A histidine on a short stretch between two cysteines marks this site on the target, a copper insertion chaperone and transporter component from Actinomycetota (possibly a single domain of it). The binder is an antibody Fv.

Target sequence: MSTLDFTVSGMTCQHCVASVTEEVTELPGVSEVDVDLATGRLHVVGEVTAEQVQAAVAEAGSYTAQPA

Starting binder: VH: EVQLVESGGGLVQPGGSLRLSCAASGFTLDRSWMNWVRQAPGKGLEWVGEIDIFSTSGTTHYAESVKGRFTISRDDSKNSLYLQMNSLKTEDTAVYYCARDFIGTRRSYDENLRENPWGQGTTVTVSS VL: DIVMTQTPLSLSVTPGQPASISCKSSQSLLYDDDRNDLNWVLQKPGQSPQRLIYENYNRDSGVPDRFSGSGSGTDFTLKISRVEAEDVGVYYCMQNYVYNTFGQGTKLEIK

In silico complex, binder last:
Amino acid sequence: MSTLDFTVSGMTCQHCVASVTEEVTELPGVSEVDVDLATGRLHVVGEVTAEQVQAAVAEAGSYTAQPA
Amino acid sequence: EVQLVESGGGLVQPGGSLRLSCAASGFTLDRSWMNWVRQAPGKGLEWVGEIDIFSTSGTTHYAESVKGRFTISRDDSKNSLYLQMNSLKTEDTAVYYCARDFIGTRRSYDENLRENPWGQGTTVTVSS
Amino acid sequence: DIVMTQTPLSLSVTPGQPASISCKSSQSLLYDDDRNDLNWVLQKPGQSPQRLIYENYNRDSGVPDRFSGSGSGTDFTLKISRVEAEDVGVYYCMQNYVYNTFGQGTKLEIK
Repeated sequence: MSTLDFTVSGMTCQHCVASVTEEVTELPGVSEVDVDLATGRLHVVGEVTAEQVQAAVAEAGSYTAQPA
Repeated sequence: EVQLVESGGGLVQPGGSLRLSCAASGFTLDRSWMNWVRQAPGKGLEWVGEIDIFSTSGTTHYAESVKGRFTISRDDSKNSLYLQMNSLKTEDTAVYYCARDFIGTRRSYDENLRENPWGQGTTVTVSS
Repeated sequence: DIVMTQTPLSLSVTPGQPASISCKSSQSLLYDDDRNDLNWVLQKPGQSPQRLIYENYNRDSGVPDRFSGSGSGTDFTLKISRVEAEDVGVYYCMQNYVYNTFGQGTKLEIK
């Protein structure tokens, strides 16, 4: 079980938050996902790697997750 | 049938506190944005705040007029939302509605997420 | 905050005639090629609000096809092709691009 934190660039609206949350939640092994539009923060808990989360964020759109 | 029912309104003095409830039935509170919206007597609709139920913890945001005084929370075991209102002012007098908001995603075609009920409202009167 | 401005604020229409309500946002609501976070909400007398149209073009279930949305970006219009007595109430545009903001409302009455 890992706790991972990221700063996500490129999120400008509520669709961005919803899309990032949806893609990260679909990763096998994820138990918690929290995204904040105002700060760009992404918090993930689960049996996942930073690389898996970064790929899911990129799949959601033109977003980039940097480990925090 | 999909429904939202607000309760907990009443008469309260300025500076007082009140907790409103929003009970959902016919659907589970998940994968949506839930909002509190108010309507002062004879006025239009004013957004109060939201809770992002896509997020596991439920990220909240508030209108500037209520920030620091109002708090939205959820109780999944009761399929309910709450609006805790502190330091109430006469300008907070209104009918308070809860409403489900649809936000499109790559998977936005889920029929459960498209239903957008509003409750019947609960009245808050702040008067000395 | 995104400011939503409606015109007119009041509208009297003869039954069977068309009606149009304009809504302007202080910034673009376009989040995809043709998708805008612009919604139309109706509050009939003595009732709770109900959504009519989401993402500018999509009617909610049970909404008659005489209601349609048009526009994009910052300029939007709700059209009612033939107004009926049941259409009376206050119409609000609402954006859900960043949080929510409502227009001032347009009261529709029958002449």

That histidine is H15. Target residues carry no prefix, while binder residues carry H: for the heavy chain or L: for the light chain, numbered sequentially along each chain. Every structure and effect on binding here is a model's plausible guess, and none is measured.

Is H:T59→P a gain, a loss, or neutral for binding?

Prediction: Neutral. In CDR-H2, the threonine hydrogen-bonds to the backbone of V35, on a target strand. Proline has no hydroxyl to offer and rests against D34 instead, apparently an even trade. The starting binder remains the best design so far, and only improvements are carried forward.

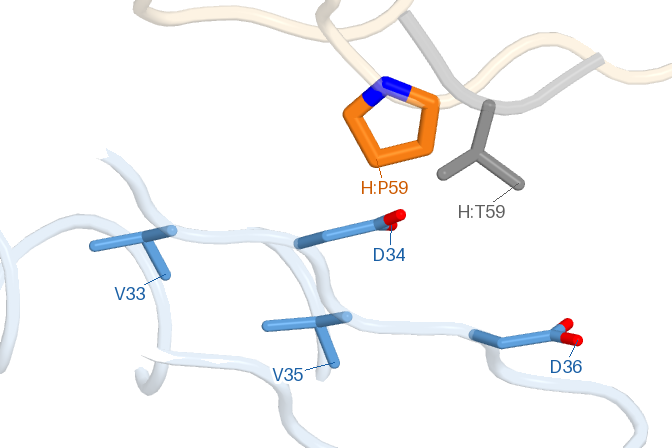
H:T59→P beside V33 to D36, with the old side chain gray, the new one orange and target residues blue. These views use one predicted model apiece and draw its polar contacts as dashes; the discussion ignores those that don't recur across predictions.

After L:Y31→L, how well does this binder bind?

Prediction: Probably about as well as before. Leucine lies against H15 as the CDR-L1 tyrosine does, which suggests that this contact does not need an aromatic ring.

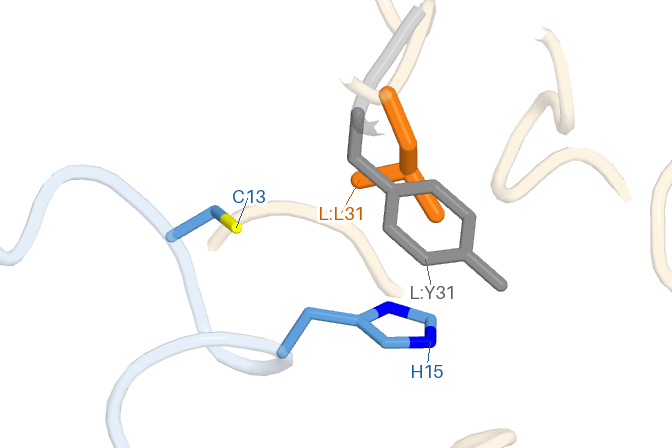
L:Y31→L with the target's C13 and H15.

How does binding shift, if at all, with H:R106→K + L:N96→S?

Prediction: It shifts downward. In CDR-H3, lysine gives up the arginine's salt bridges to E23 and E59, though it reaches S19 and A60. In CDR-L3, the change to serine costs a backbone hydrogen bond to Q14. This mutant cannot separate the two effects.

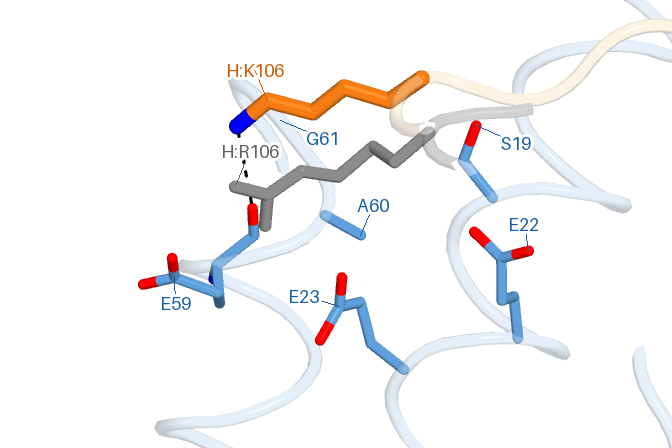
H:R106→K among the target's S19, E23, E59 and A60.

For binding, is L:V98→Q an improvement or a regression over the best design so far?

Prediction: Neither; it performs on par. Glutamine keeps this CDR-L3 position against the target's L37 and adds a hydrogen bond to the T12 backbone. The new bond may only repay the cost of taking an amide out of water.

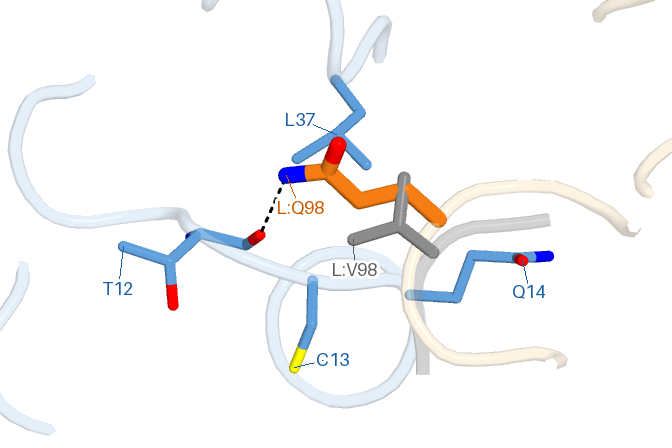
L:V98→Q near the target's T12 and L37.

Would you label H:T59→S + L:Y97→A + L:Y99→H a gain, a loss, or neutral for binding?

Prediction: Loss. H:S59 lets go of V35, and L:A97 loses the tyrosine's packing against C13. Both edited light-chain positions keep their backbone hydrogen bonds to Q14, so the missing side-chain contacts are plausible causes, though no edit is isolated.

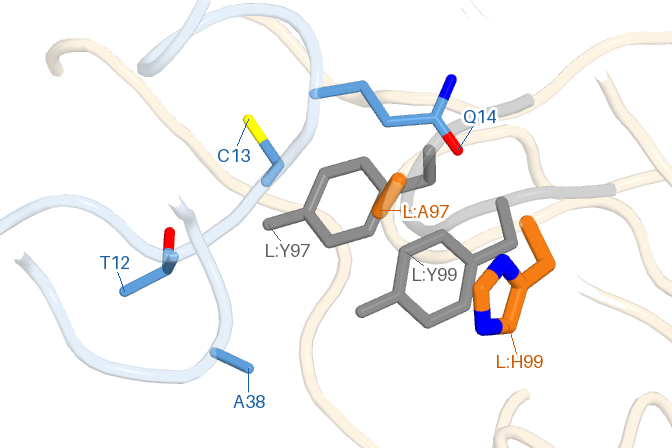
L:Y97→A + L:Y99→H near the target's T12, C13 and Q14.

With H:R106→N in place, how well does the binder bind?

Prediction: Probably about as well as before. The salt bridges to E23 and E59 give way to hydrogen bonds with S19 and the A60 backbone. Those bridges therefore seem dispensable, as exposed ion pairs often are.

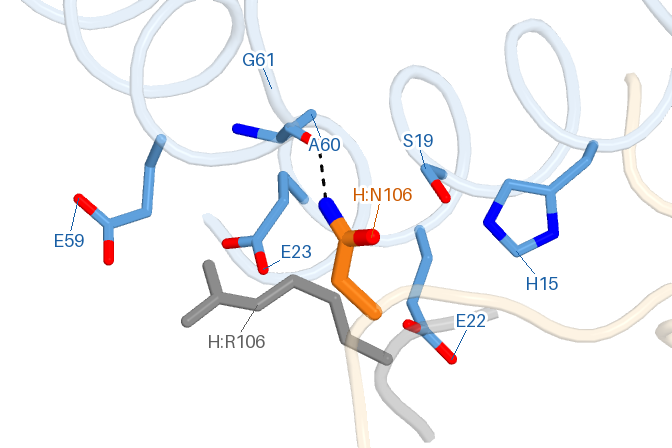
H:R106→N with the target's S19, E23, E59 and A60.

Can you tell how binding shifts, if at all, with H:I103→T?

Prediction: It doesn't shift. Both residues fit against Q14 and H15 from CDR-H3. Threonine branches at the same carbon as isoleucine, which may preserve enough of the shape.

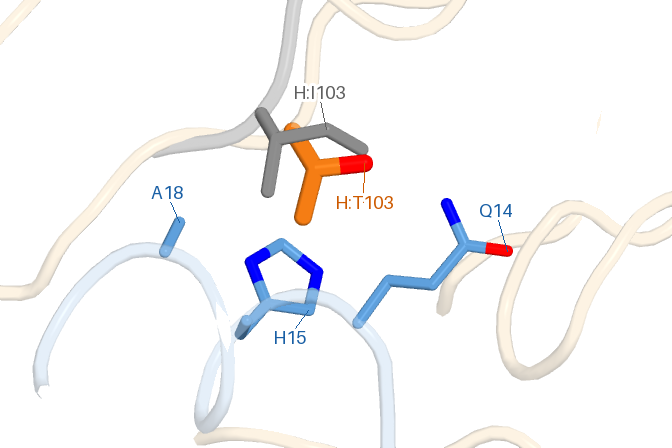
H:I103→T beside the target's Q14, H15 and A18.

Does H:E50→D + L:D37→L improve binding or set it back?

Prediction: Neither; it is on par. Either acid at H:50 only grazes Q14. In CDR-L1, leucine gives up the aspartate's hydrogen bond to H15 but packs against both H15 and C13. Added packing around the cysteines may offset polar contacts lost here and elsewhere.

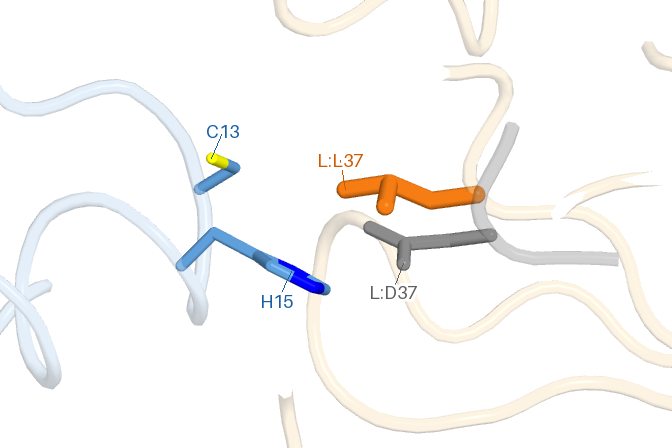
L:D37→L next to the target's C13 and H15.

Gain, loss, or neutral: what does H:T56→L + H:D101→H + L:Y99→N mean for binding?

Prediction: Loss. H:L56 touches S31 and E32 but lacks the threonine's backbone pairing with V33. H:H101 loses a faint contact with Q14, while L:N99 keeps its backbone bond there. A looser hold on the target strand may contribute, but the edits are not separated.

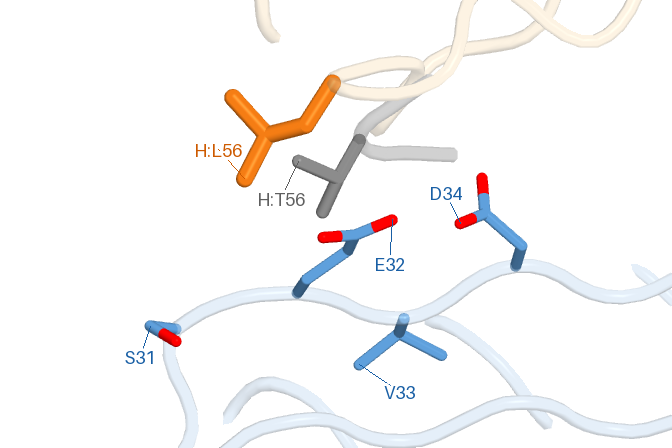
H:T56→L along the target's S31 to D34.

After H:F54→W, how well does this binder bind?

Prediction: Probably better than before. From CDR-H2, phenylalanine reaches only T21, whereas tryptophan spans A18, T21 and E22. Residues three or four apart share a face of a helix, and the broader ring likely covers that face more fully. This mutant becomes the best design so far.

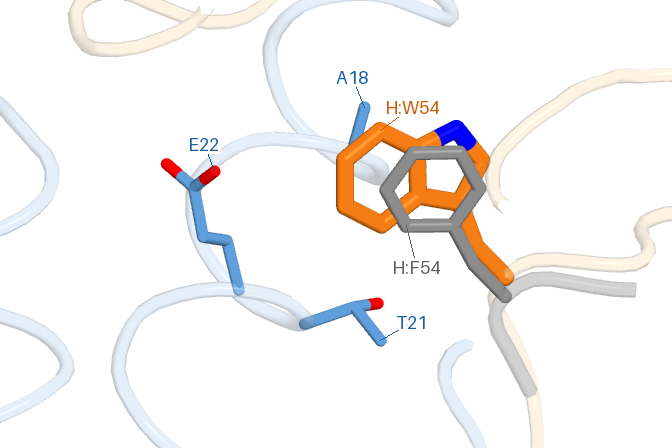
H:F54→W with the target's A18, T21 and E22.

Which way, if any, does binding move with H:T105→D + H:R107→K + L:Y31→D?

Prediction: It moves sharply downward. H:T105 nestles against A18, S19 and E22, and aspartate there brings a negative charge close to E22 and E23. H:K107 keeps the salt bridge to E23 but loses those to E22 and E26, and L:D31 hardly reaches H15. Repulsion from the acidic helix is a likely contributor among these changes.

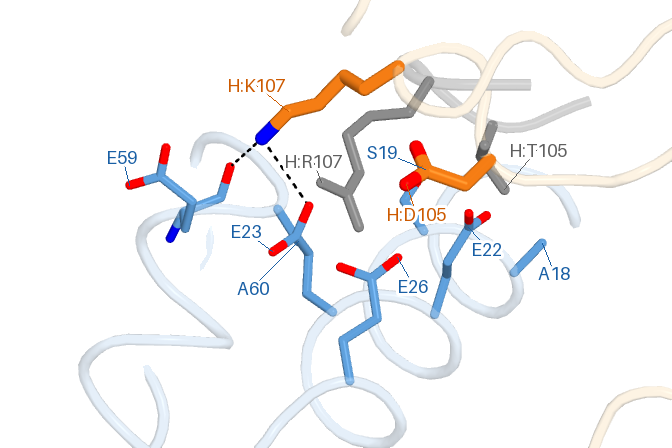
H:T105→D + H:R107→K facing the target's E22, E23 and E26.

In terms of binding, is H:R31→D + H:W54→F an improvement or a regression?

Prediction: A regression. Aspartate removes the salt bridge from CDR-H1 to E22, and phenylalanine shrinks the helix contact to T21 alone. Phenylalanine is already predicted to be the weaker ring here, so the cost of the charge reversal itself is uncertain.

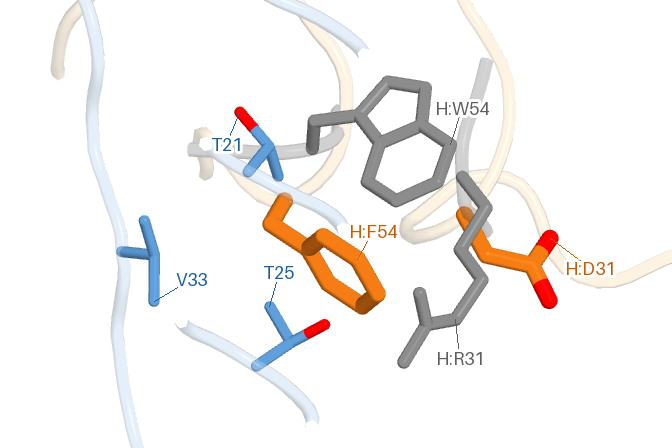
H:R31→D + H:W54→F with the target's T21, T25 and V33, the old binder overlaid on the new pose.

Does H:S55→R + L:N96→H + L:Y99→D count as a gain, a loss, or neutral for binding?

Prediction: Loss. H:R55 adds a salt bridge to its neighbour D34, but H:T56 loses its pairing with V33 and H:W54 slips off A18 and E22. L:D99 drops the backbone bond to Q14, and L:H96 stays marginal. One new ion pair apparently cannot pay for the wider disturbance.

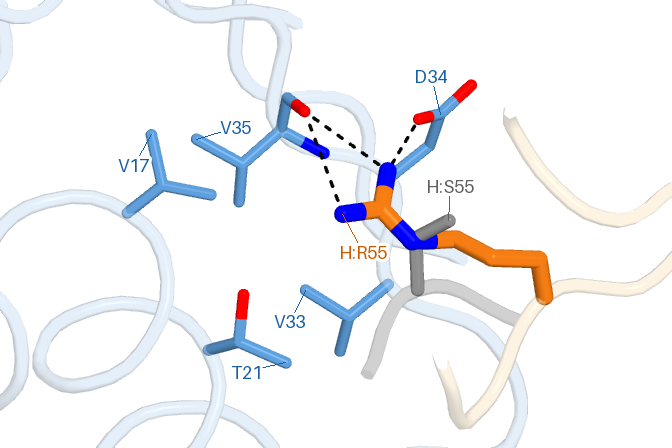
H:S55→R near the target's T21, V33 and D34.

How well does the binder bind after H:W54→V?

Prediction: Probably less well than before. Valine touches T21 but not A18 or E22, and the neighbouring H:S55 and H:T56 lose strand contacts. Both smaller residues tried here trail tryptophan, which supports the idea that breadth matters.

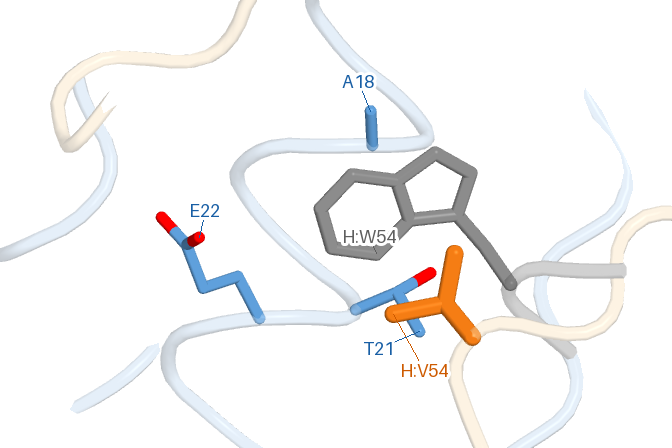
H:W54→V with the target's A18, T21 and E22.

How does binding shift, if at all, with H:W33→F + H:G104→P + H:R106→K?

Prediction: It shifts upward. H:P104 keeps the glycine's backbone hydrogen bond to H15, adds packing against it, and may stiffen CDR-H3. H:K106 retains the S19 bond and adds contacts with A60 and the E59 backbone. In CDR-H1, H:F33 keeps Q14 but loses V17 and A18 in this model. No edit can claim the credit alone, and all three pass into the best design so far.

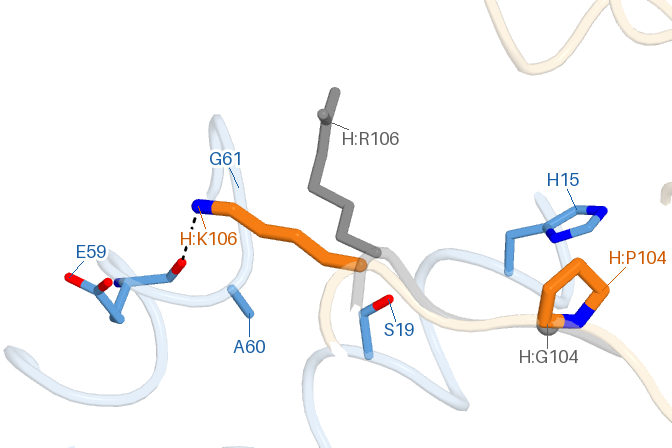
H:G104→P + H:R106→K near the target's H15, S19, E59 and A60.

Is H:T56→P + L:Y97→L an improvement or a regression in binding?

Prediction: An improvement. Proline gives up the threonine's hydrogen bonds to V33 and D34, but H:S55 now bonds to the V33 backbone and H:S57 meets E32. L:L97 keeps the C13 packing and the backbone pairing with Q14, losing a bond to T12. The contacts do not clearly explain the gain, though proline may help preshape CDR-H2. Both edits are carried forward.

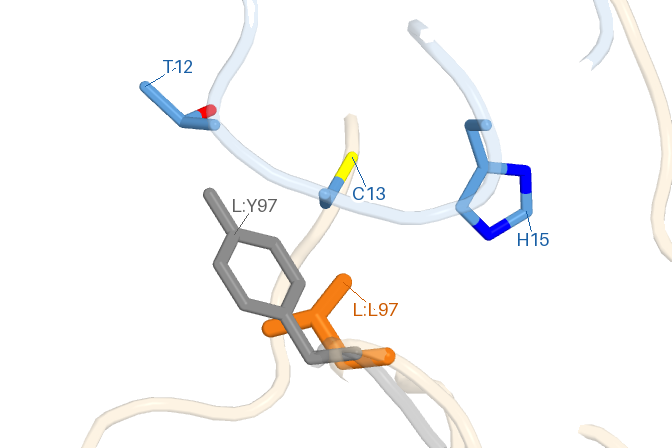
L:Y97→L beside the target's T12, C13 and H15.

Is H:I103→T + H:K106→Q + H:S108→K a gain, a loss, or neutral for binding?

Prediction: A large loss. H:T103 adds a hydrogen bond to Q14, but H:Q106 only brushes S19 and A60, and H:K108 loses the serine's bond to E22. The salt bridge from H:R31 to E22 also goes. Since H:I103→T alone is neutral in the starting binder, suspicion leans toward the other two edits.

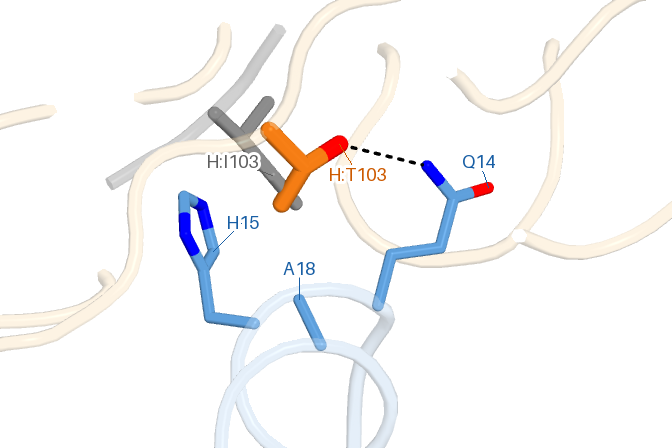
H:I103→T with the target's Q14, H15 and A18.

After H:F33→W + H:K106→R + L:L97→Y, how well does this binder bind?

Prediction: Probably much less well than before. H:R106 keeps S19 but loses E59 and A60, H:W33 loses A18, and L:Y97 makes the same contacts as leucine. Elsewhere, H:R31 parts from E22, H:E50 from Q14 and H:W54 from A18. All three edits restore bulkier starting residues, which together may fit poorly alongside the new prolines.

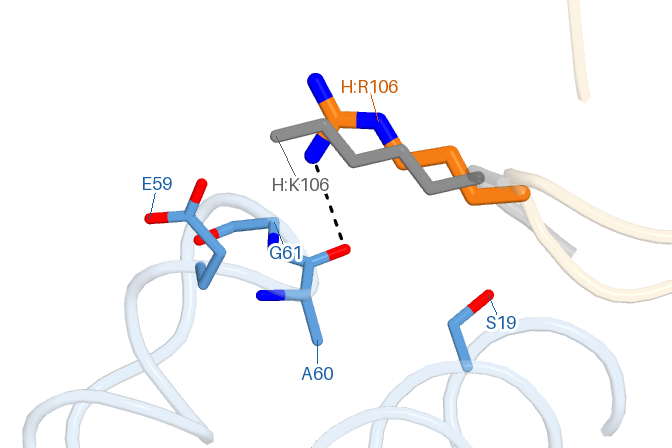
H:K106→R near the target's S19, E59 and A60.

The best design overall carries H:W33→F + H:F54→W + H:T56→P + H:G104→P + H:R106→K + L:Y97→L. It is predicted to bind far better than the starting binder, and its interface is modelled with confidence.

Final binder: VH: EVQLVESGGGLVQPGGSLRLSCAASGFTLDRSFMNWVRQAPGKGLEWVGEIDIWSPSGTTHYAESVKGRFTISRDDSKNSLYLQMNSLKTEDTAVYYCARDFIPTKRSYDENLRENPWGQGTTVTVSS VL: DIVMTQTPLSLSVTPGQPASISCKSSQSLLYDDDRNDLNWVLQKPGQSPQRLIYENYNRDSGVPDRFSGSGSGTDFTLKISRVEAEDVGVYYCMQNLVYNTFGQGTKLEIK

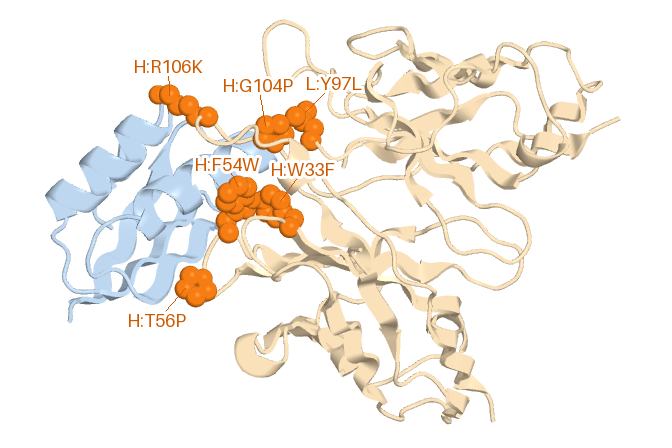
The final complex, with the target pale blue, the binder pale orange and side chains that differ from the start as orange spheres.

So what does this target want from a binder? The predictions favor broad coverage of the helix running from Q14 to E26. The clearest case is tryptophan at H:54, across A18, T21 and E22. Around the helix's glutamates, the favored design places arginines at H:31 and H:107 and small hydroxyl side chains at H:105 and H:108.

Near C13, Q14 and H15, the predictions favor packing and backbone hydrogen bonds, with some latitude: tyrosine or leucine serves at L:31, and isoleucine or threonine at H:103, at least in the starting binder. H:F33, H:P104 and H:K106 are favored as one set, and H:P56 and L:L97 as another. Along the target strand, the small polar H:S55, H:S57 and H:T59 bond to the backbone of V33 and V35.

The predictions argue against a smaller residue at H:54 and, less directly because the edits come in groups, against acids facing E22 and E23 or trimming L:97 to alanine. They also give little reason to chase an extra hydrogen bond or salt bridge if it disturbs the packing on the helix.